Q: The target is the putative monooxygenase YcnE from Alphaproteobacteria: MLIVTGTVEVSVEGVEKAAKAAQEMVAETVKEPGCLIYEFSQILGHANRFRVYEEWQDQAALEAHFSAPHMAAFQAVLGEVGVTSSDIYRVAGGEKQPLR

The starting design is an antibody Fv: VH: QVQLVQSGAEVKKPGSSVKVSCKASGYTFSDSAIHWVRQAPGQGLEWMGIIYVSLGVTYYNQRFKGRVTITADESTSTAYMELSSLRSEDTAVYYCARGLLGRQYIDYWGQGTLVTVSS VL: DIVMTQTPLSLSVTPGQPASISCRSSQSLLNPFIDGPLHWYLQKPGQSPQLLIYKVSNRASGVPDRFSGSGSGTDFTLKISRVEAEDVGVYYCMQNAGSPHTFGQGTKLEIK

Computed backbone of the complex, before any changes:
């Protein structure tokens, strides 16, 4: 199981368009084989900053996701609105356990 | 050693279909994606689509819209590409090619299969 | 579709001389998910393509160090410091930053 998470910032002018595109991305991504969780959240106090949280069954599922047409469509919108920063990483080799 | 061995050359009439096979050996087939790329005589390379073998997930170049079907059989370590409604413009050498998961690039190619479409 | 434009389309080089091939994309290939999504392939006469350079600048196994790749964004270059007879063939750049994946038109290298 792989976790992919991090933050993406867009231009202030692009927030509404980026948020709509992210909703469409989520709607398609959750249909992908091996997608366990795929979510975008807007950061409190930072309207133009979003956190993505993803869980994927394995490396094959994650790599297939990179080739998806809805990924290309999402990247086109992000290019149009302007991504001002991003910091996204993955966690592999771990096991999700209840906190208590 | 890694090998991708493709089925032999075919001559087809317009409107028919062709199915090309690609048998993999020398590595764990399920750890890969298989790309299909074609090359018309005297022309460059054109990406047709990909299958992620373990998942059976496929993506296609939309210029082929509904005419291409890519499949894989893990039990025989063989990928297949089927192109339907053949036209003379589909005359080309068809290649299968491997991308190992994690690397994100094509590293080995099959020998190619010439498909000739003529009346 | 991302269009990959190679220049020149043809090179004729005296053995021992350098060669340089340019590959330009119609949009930036910078991608938050895929590192270095530009690769180079050589198709020798009568053969299948073979991997030459992956992820912009990394030589594939068995590729001599006279081959080097560089670039970023929209502009990429393959250089051969000293061309040898075995280097003849057609060179293709290829991007996997976007769907569909696309190749340049090819650059034919010949020996004078």

How does it sit on the target?

A: All structures and binding outcomes here are computed predictions, not measurements. Numbering runs sequentially along each chain, without an antibody scheme. Binder residues are marked heavy or light, and unmarked ones are the target's.

The heavy chain covers a largely helical stretch from A60 to P69. In CDR-H2, heavy Y52 hydrogen-bonds to S67 and the E63 backbone, with heavy L55, heavy V57 and heavy Y59 resting nearby. In CDR-H3, heavy L101 lies against A60 and E63, and the backbone of heavy G102 bonds to E63. From CDR-L1, light F33 meets F66 and M71, and light I34 meets F66.

Q: What does light S99R do in the first round?

A: The modelled interface deteriorates sharply. This CDR-L3 serine only grazes S67 and A72, yet with arginine the antibody cannot be placed reliably. There may be too little room for a long, charged side chain. The start remains the working design.

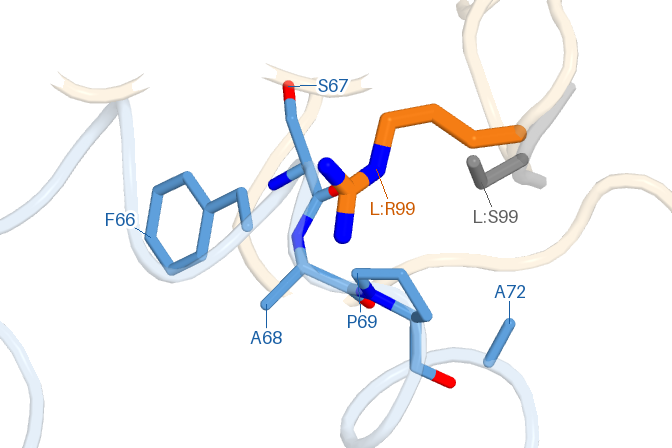
Light S99R is laid onto the earlier pose, with the old side chain gray, the new one orange and target residues, including S67 and A72, blue. Dashes in these pictures mark polar contacts in a single prediction; the description keeps to bonds found in a majority of the models.

Q: And heavy Y52L?

A: It makes the modelled interface deteriorate severely. Besides its hydrogen bonds, the tyrosine lies against E63, A64 and S67. Leucine has neither a flat ring nor a hydroxyl, and gives no dependable pose from which to read contacts.

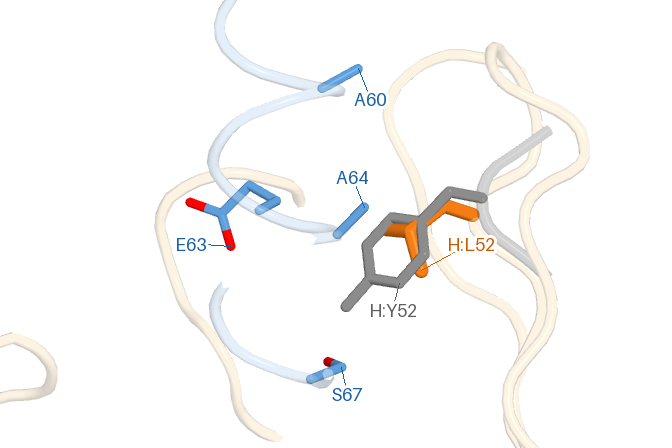
Heavy Y52L is shown with target A60, E63, A64 and S67.

Q: What about heavy L55M?

A: The modelled interface holds about level, so leucine stays. Methionine keeps the contacts with A60 and A61 and reaches P33, while light N31 meets Q75 and light P32 meets L78. These additions bring no evident benefit.

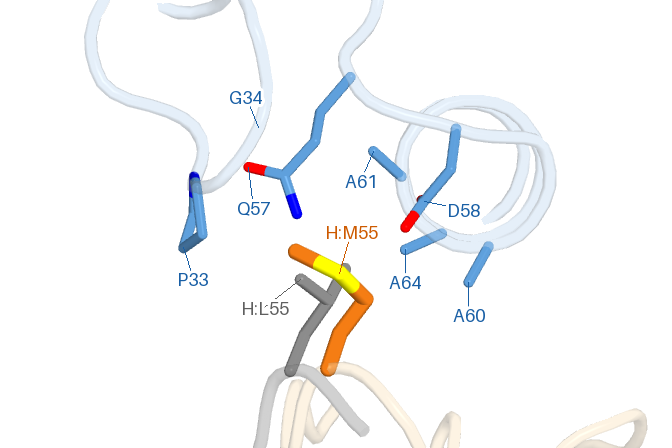
Heavy L55M appears beside target P33, A60 and A61.

Q: How does heavy Q104Y fare?

A: The modelled interface improves, and the change enters the working design. Glutamine at this CDR-H3 position only brushes E63 and F66. Tyrosine settles against both and hydrogen-bonds to Q59, so its broad ring probably fills space that glutamine leaves open.

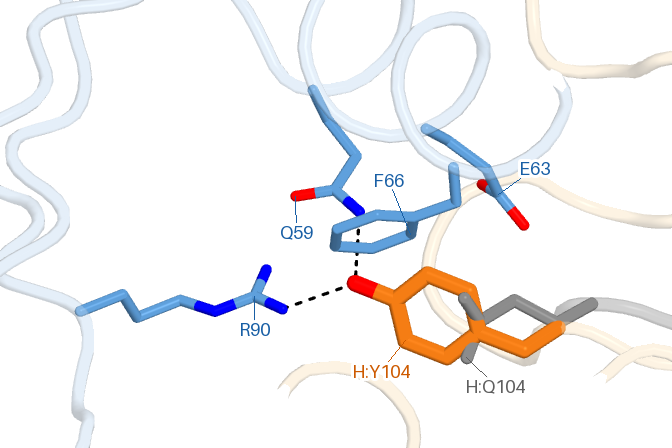
Heavy Q104Y is drawn with target Q59, E63 and F66.

Q: With that tyrosine present, what does light S99R do?

A: Again the modelled interface deteriorates greatly. The serine's faint contact with S67 and A72 gives way to an uncertain placement of the whole antibody, so heavy Y104 does not compensate.

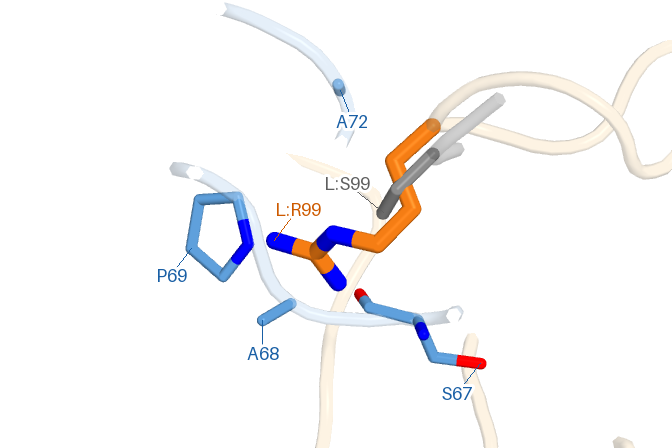
Light S99R is shown near target S67, A68, P69 and A72.

Q: What follows from heavy Y52F?

A: The modelled interface deteriorates. The ring still rests on E63, A64 and S67, but the bonds to S67 and the E63 backbone vanish with the hydroxyl. Heavy Y59 gains a bond to the A64 backbone, apparently too little to replace them.

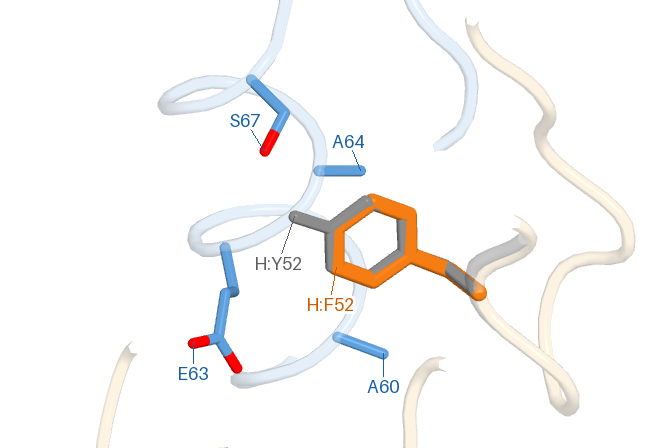
Heavy Y52F appears with target E63, A64 and S67.

Q: And heavy G102I?

A: Here too the modelled interface deteriorates. The backbone bond to E63 survives, and the light S28 backbone gains one to Q75. However, isoleucine leans on Q59, and heavy Y104 loses its bond to that residue. A branched side chain may crowd a loop where glycine fits easily.

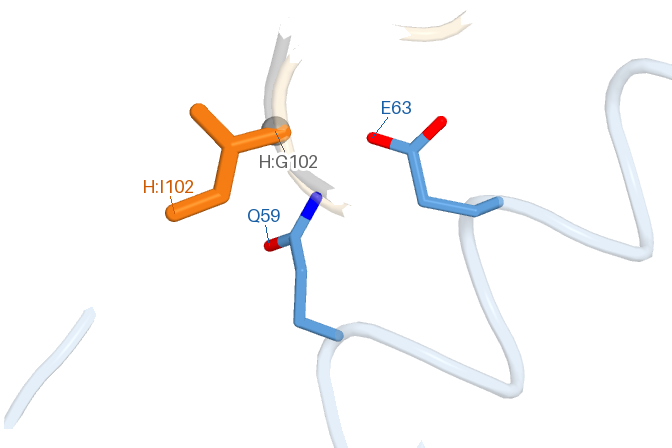
Heavy G102I is drawn beside target Q59 and E63.

Q: What happens with heavy G99H?

A: The modelled interface improves greatly, and this change joins heavy Q104Y in the working design. Glycine at this CDR-H3 position has no lasting target contact, whereas histidine hydrogen-bonds to E63, whose carboxylate is a good acceptor.

Bonds also form from heavy Y59 to the A64 backbone, heavy Y104 to S67 and light Q27 to Q75. Heavy L101 leaves E63, and heavy Y104 releases Q59. The benefit may come from both the histidine's own bond and this wider resettling.

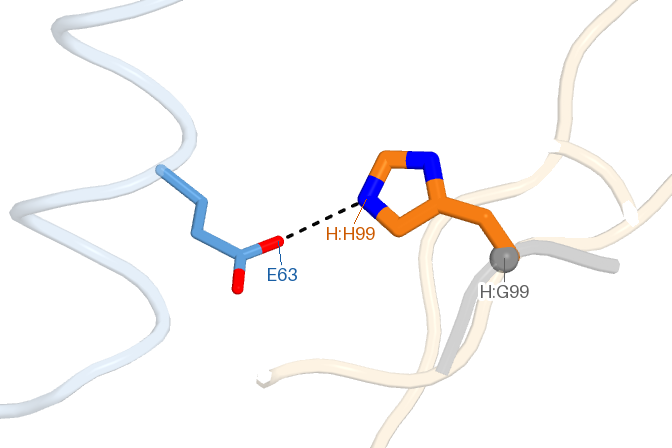
Heavy G99H is shown with target E63.

Q: What is the effect of heavy Y104K?

A: A large deterioration of the modelled interface. Lysine still touches E63 and F66, but lacks the tyrosine's bonds to S67 and the F66 backbone. It also brings a positive charge near R90, which probably repels it. Heavy Y59 and light Q27 lose their new bonds, although heavy L101 regains E63 and light F33 reaches F40.

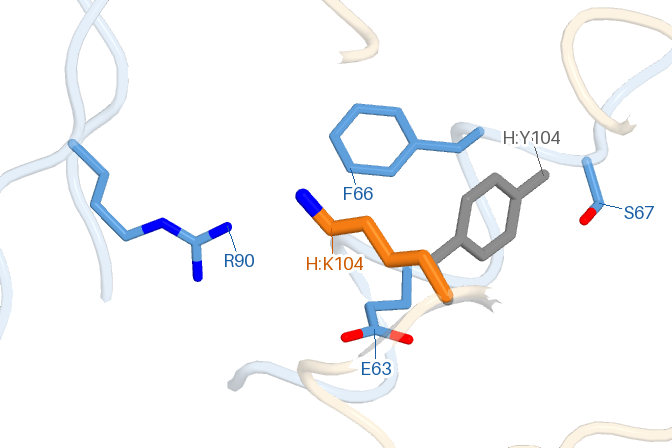
Heavy Y104K appears among target E63, F66, S67 and R90.

Q: How does light S99R do on this working design?

A: Once more, the modelled interface deteriorates steeply. The serine now hydrogen-bonds to the S67 backbone, and arginine again leaves no trustworthy pose. Such a close approach to the target's main chain fits the idea that space is limited.

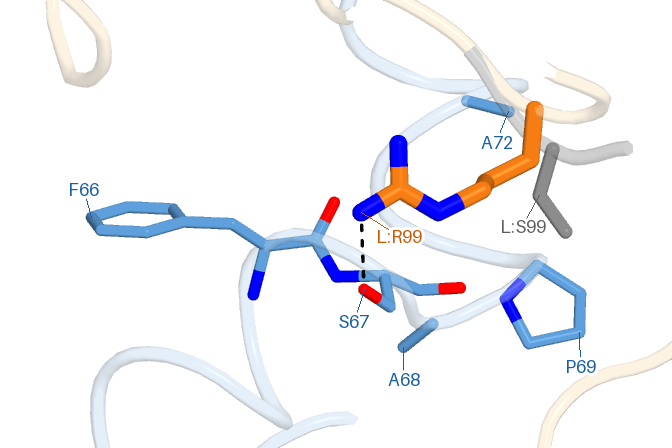
Light S99R is drawn with target F66, S67, P69 and A72.

Q: What about heavy Y52K?

A: The modelled interface deteriorates badly. Tyrosine's fit against E63, A64 and S67 gives way to no reliable arrangement. Lysine might seem a partner for the acidic E63, but a flexible, charged chain appears a poor substitute for a rigid ring and hydroxyl.

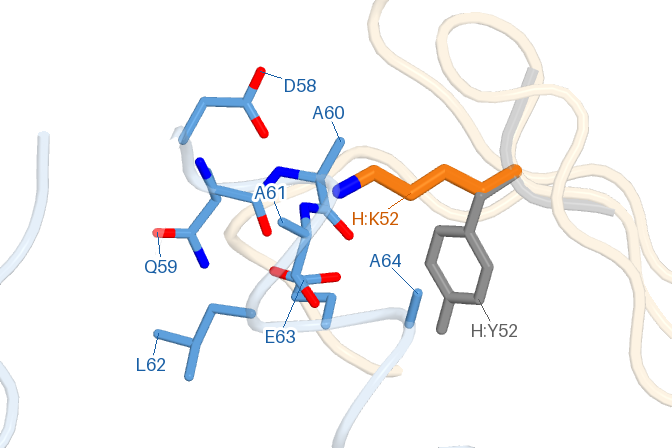
Heavy Y52K is laid onto the earlier pose near target A60, E63 and A64.

Q: And light S99P?

A: The modelled interface deteriorates, though less than with arginine. Proline touches S67 and A72 but cannot donate the serine's hydrogen bond. Heavy V57 slips off A64, and the bonds from heavy Y59 to A64 and heavy Y104 to S67 disappear. Gains elsewhere, including bonds from heavy Y104 to Q59 and light N31 to Q75, seem not to cover these losses.

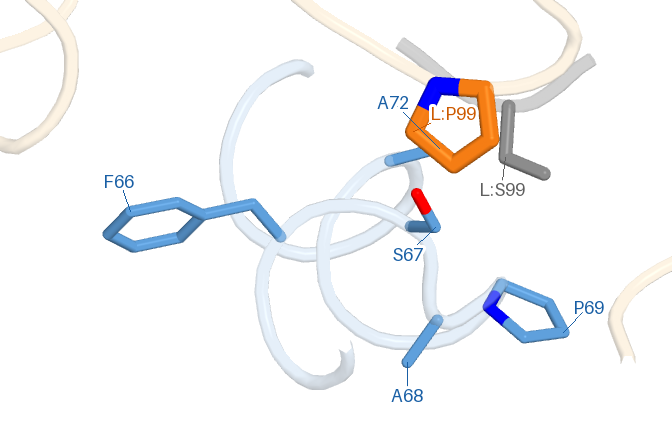
Light S99P is shown beside target S67 and A72.

Q: What does light N31P do?

A: It leaves the modelled interface about as good as before and is not kept. Either residue at this CDR-L1 position rests on Q75. That glutamine loses bonds with light Q27 and the backbones of light S28 and light L30, but gains one with the light A97 backbone, while heavy L101 reaches Q59. The contacts do not explain why this exchange comes out even.

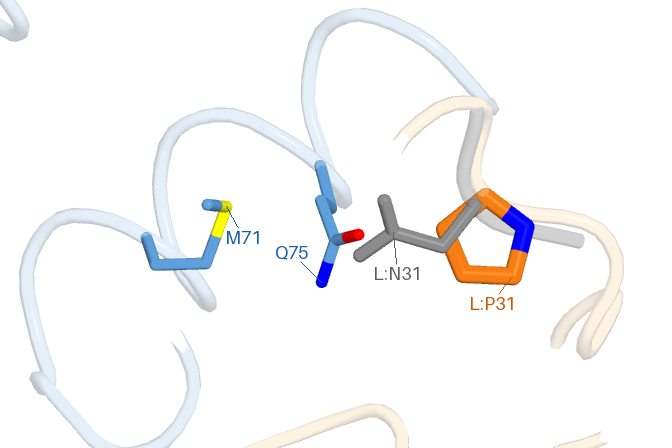
Light N31P appears with target M71 and Q75.

Q: How does the round with light F33W go?

A: The modelled interface improves, and the working design takes up the change. By now the phenylalanine lies against M71, F74 and I88. Tryptophan gives up I88, keeps the others and reaches L78 and the strand residues V8, F40 and V52. It also hydrogen-bonds to E54, while light P32 meets S86. The larger ring seems to fill a hydrophobic pocket between helix and sheet, with its NH serving the acidic residue there.

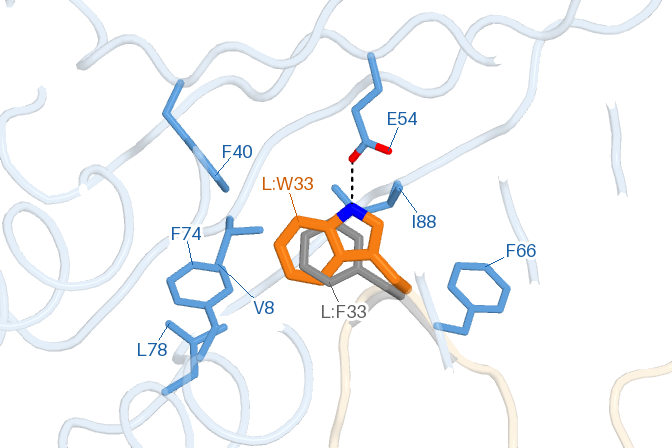
Light F33W is drawn among target V8, F40, E54, F74 and L78.

Q: What comes of heavy Y59Q?

A: The modelled interface deteriorates sharply. Tyrosine spans A64, S67, A68 and P69 and bonds to the A64 backbone, while glutamine touches only S67. Heavy Y52 also stops resting on S67 and light W33 loses V8, though light N31 gains a bond to Q75. This patch of small residues probably needs a broad ring to cover it.

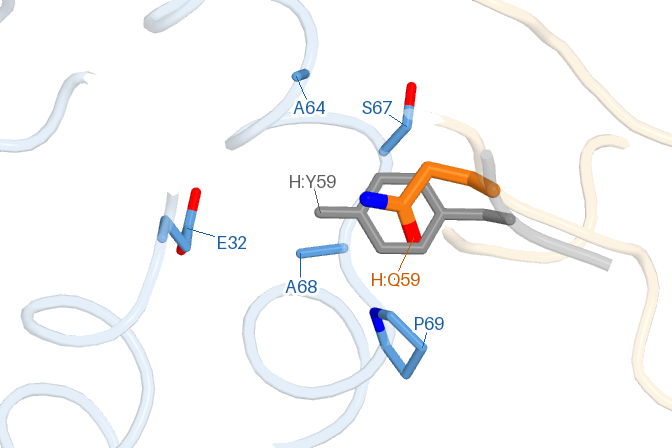
Heavy Y59Q is shown with target A64, S67, A68 and P69.

Q: And heavy L55I?

A: The modelled interface is essentially unchanged, so leucine remains. Isoleucine keeps A60 but loses A61, and light W33 loses V8. Together with the methionine result, this suggests that the exact hydrophobic shape matters little here.

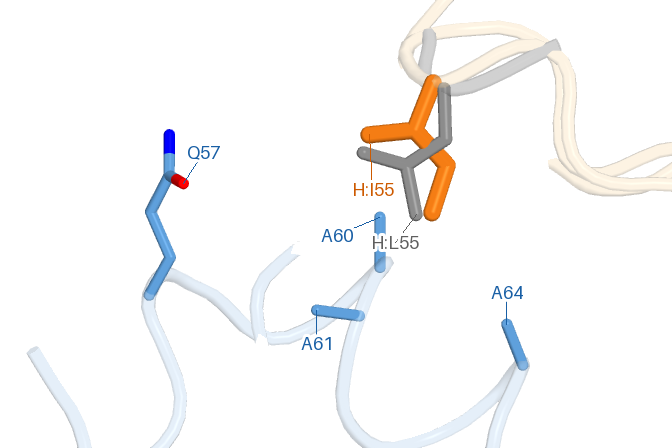
Heavy L55I appears near target A60 and A61.

Q: What happens with heavy Y52G?

A: The modelled interface deteriorates. Glycine holds none of the tyrosine's contacts, heavy Y59 loses its bond to A64, heavy Y104 leaves E63 and light W33 leaves V8. Still, the setback is smaller than with leucine or lysine, so losing the ring cannot be the whole explanation for those. They may fit poorly in their own right, or this working design may tolerate the loss better.

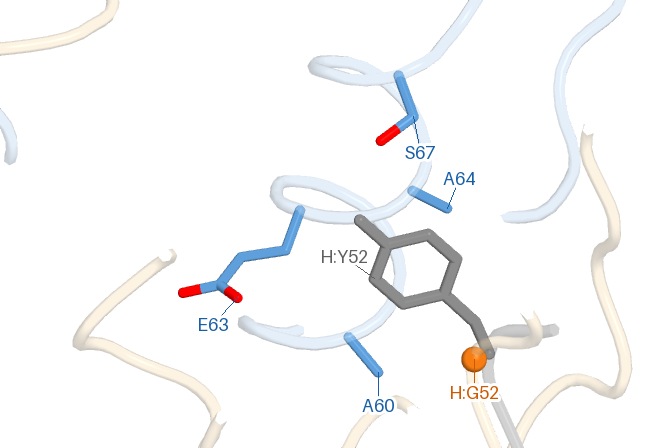
Heavy Y52G is drawn with target E63, A64 and S67.

Q: What about light W33H?

A: With histidine, the modelled interface deteriorates greatly. It keeps the bond to E54 and lies against E54, F66 and M71, but no longer reaches V8, F40, V52, F74 or L78. The bond appears insufficient without a large hydrophobic ring to fill the pocket.

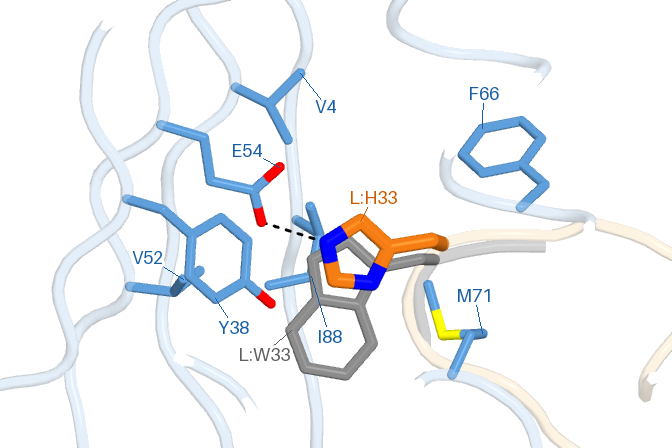
Light W33H is shown among target V52, E54, F66 and M71.

Q: Which design is best overall?

A: The one carrying heavy G99H/Q104Y and light F33W. Its modelled interface is greatly improved over the start and is predicted with confidence.

Its sequence is: VH: QVQLVQSGAEVKKPGSSVKVSCKASGYTFSDSAIHWVRQAPGQGLEWMGIIYVSLGVTYYNQRFKGRVTITADESTSTAYMELSSLRSEDTAVYYCARHLLGRYYIDYWGQGTLVTVSS VL: DIVMTQTPLSLSVTPGQPASISCRSSQSLLNPWIDGPLHWYLQKPGQSPQLLIYKVSNRASGVPDRFSGSGSGTDFTLKISRVEAEDVGVYYCMQNAGSPHTFGQGTKLEIK

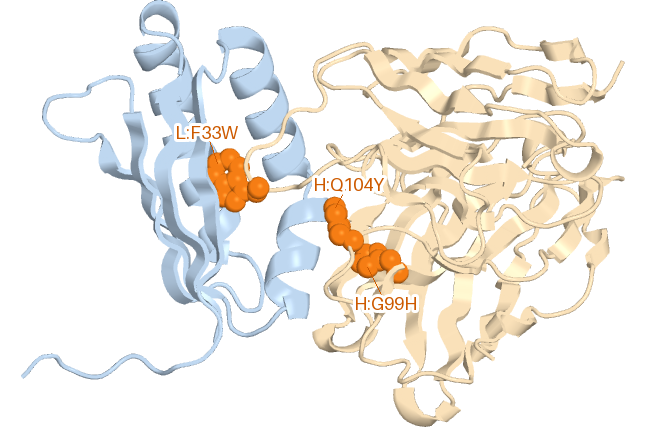
The whole complex is shown with the target pale blue, the binder pale orange and the side chains of heavy H99, heavy Y104 and light W33 as orange spheres.

Q: What does this target want from a binder?

A: Along the stretch from E63 to P69, the predictions favor rings that can also hydrogen-bond. Heavy Y52, heavy Y59 and heavy Y104 cover the surface and bond to S67 or the nearby backbone, while heavy H99 bonds to E63. In the pocket lined by F40, V52 and F74, they favor the large ring of light W33, with its donor for E54. Small residues do best at heavy G102 and light S99, whereas heavy L55 and light N31 tolerate the changes tried.

The predictions argue against arginine or proline in place of light S99, branched bulk at heavy G102, positive charge near R90, a smaller ring at light W33, and replacing those tyrosines, even with phenylalanine in the case of heavy Y52.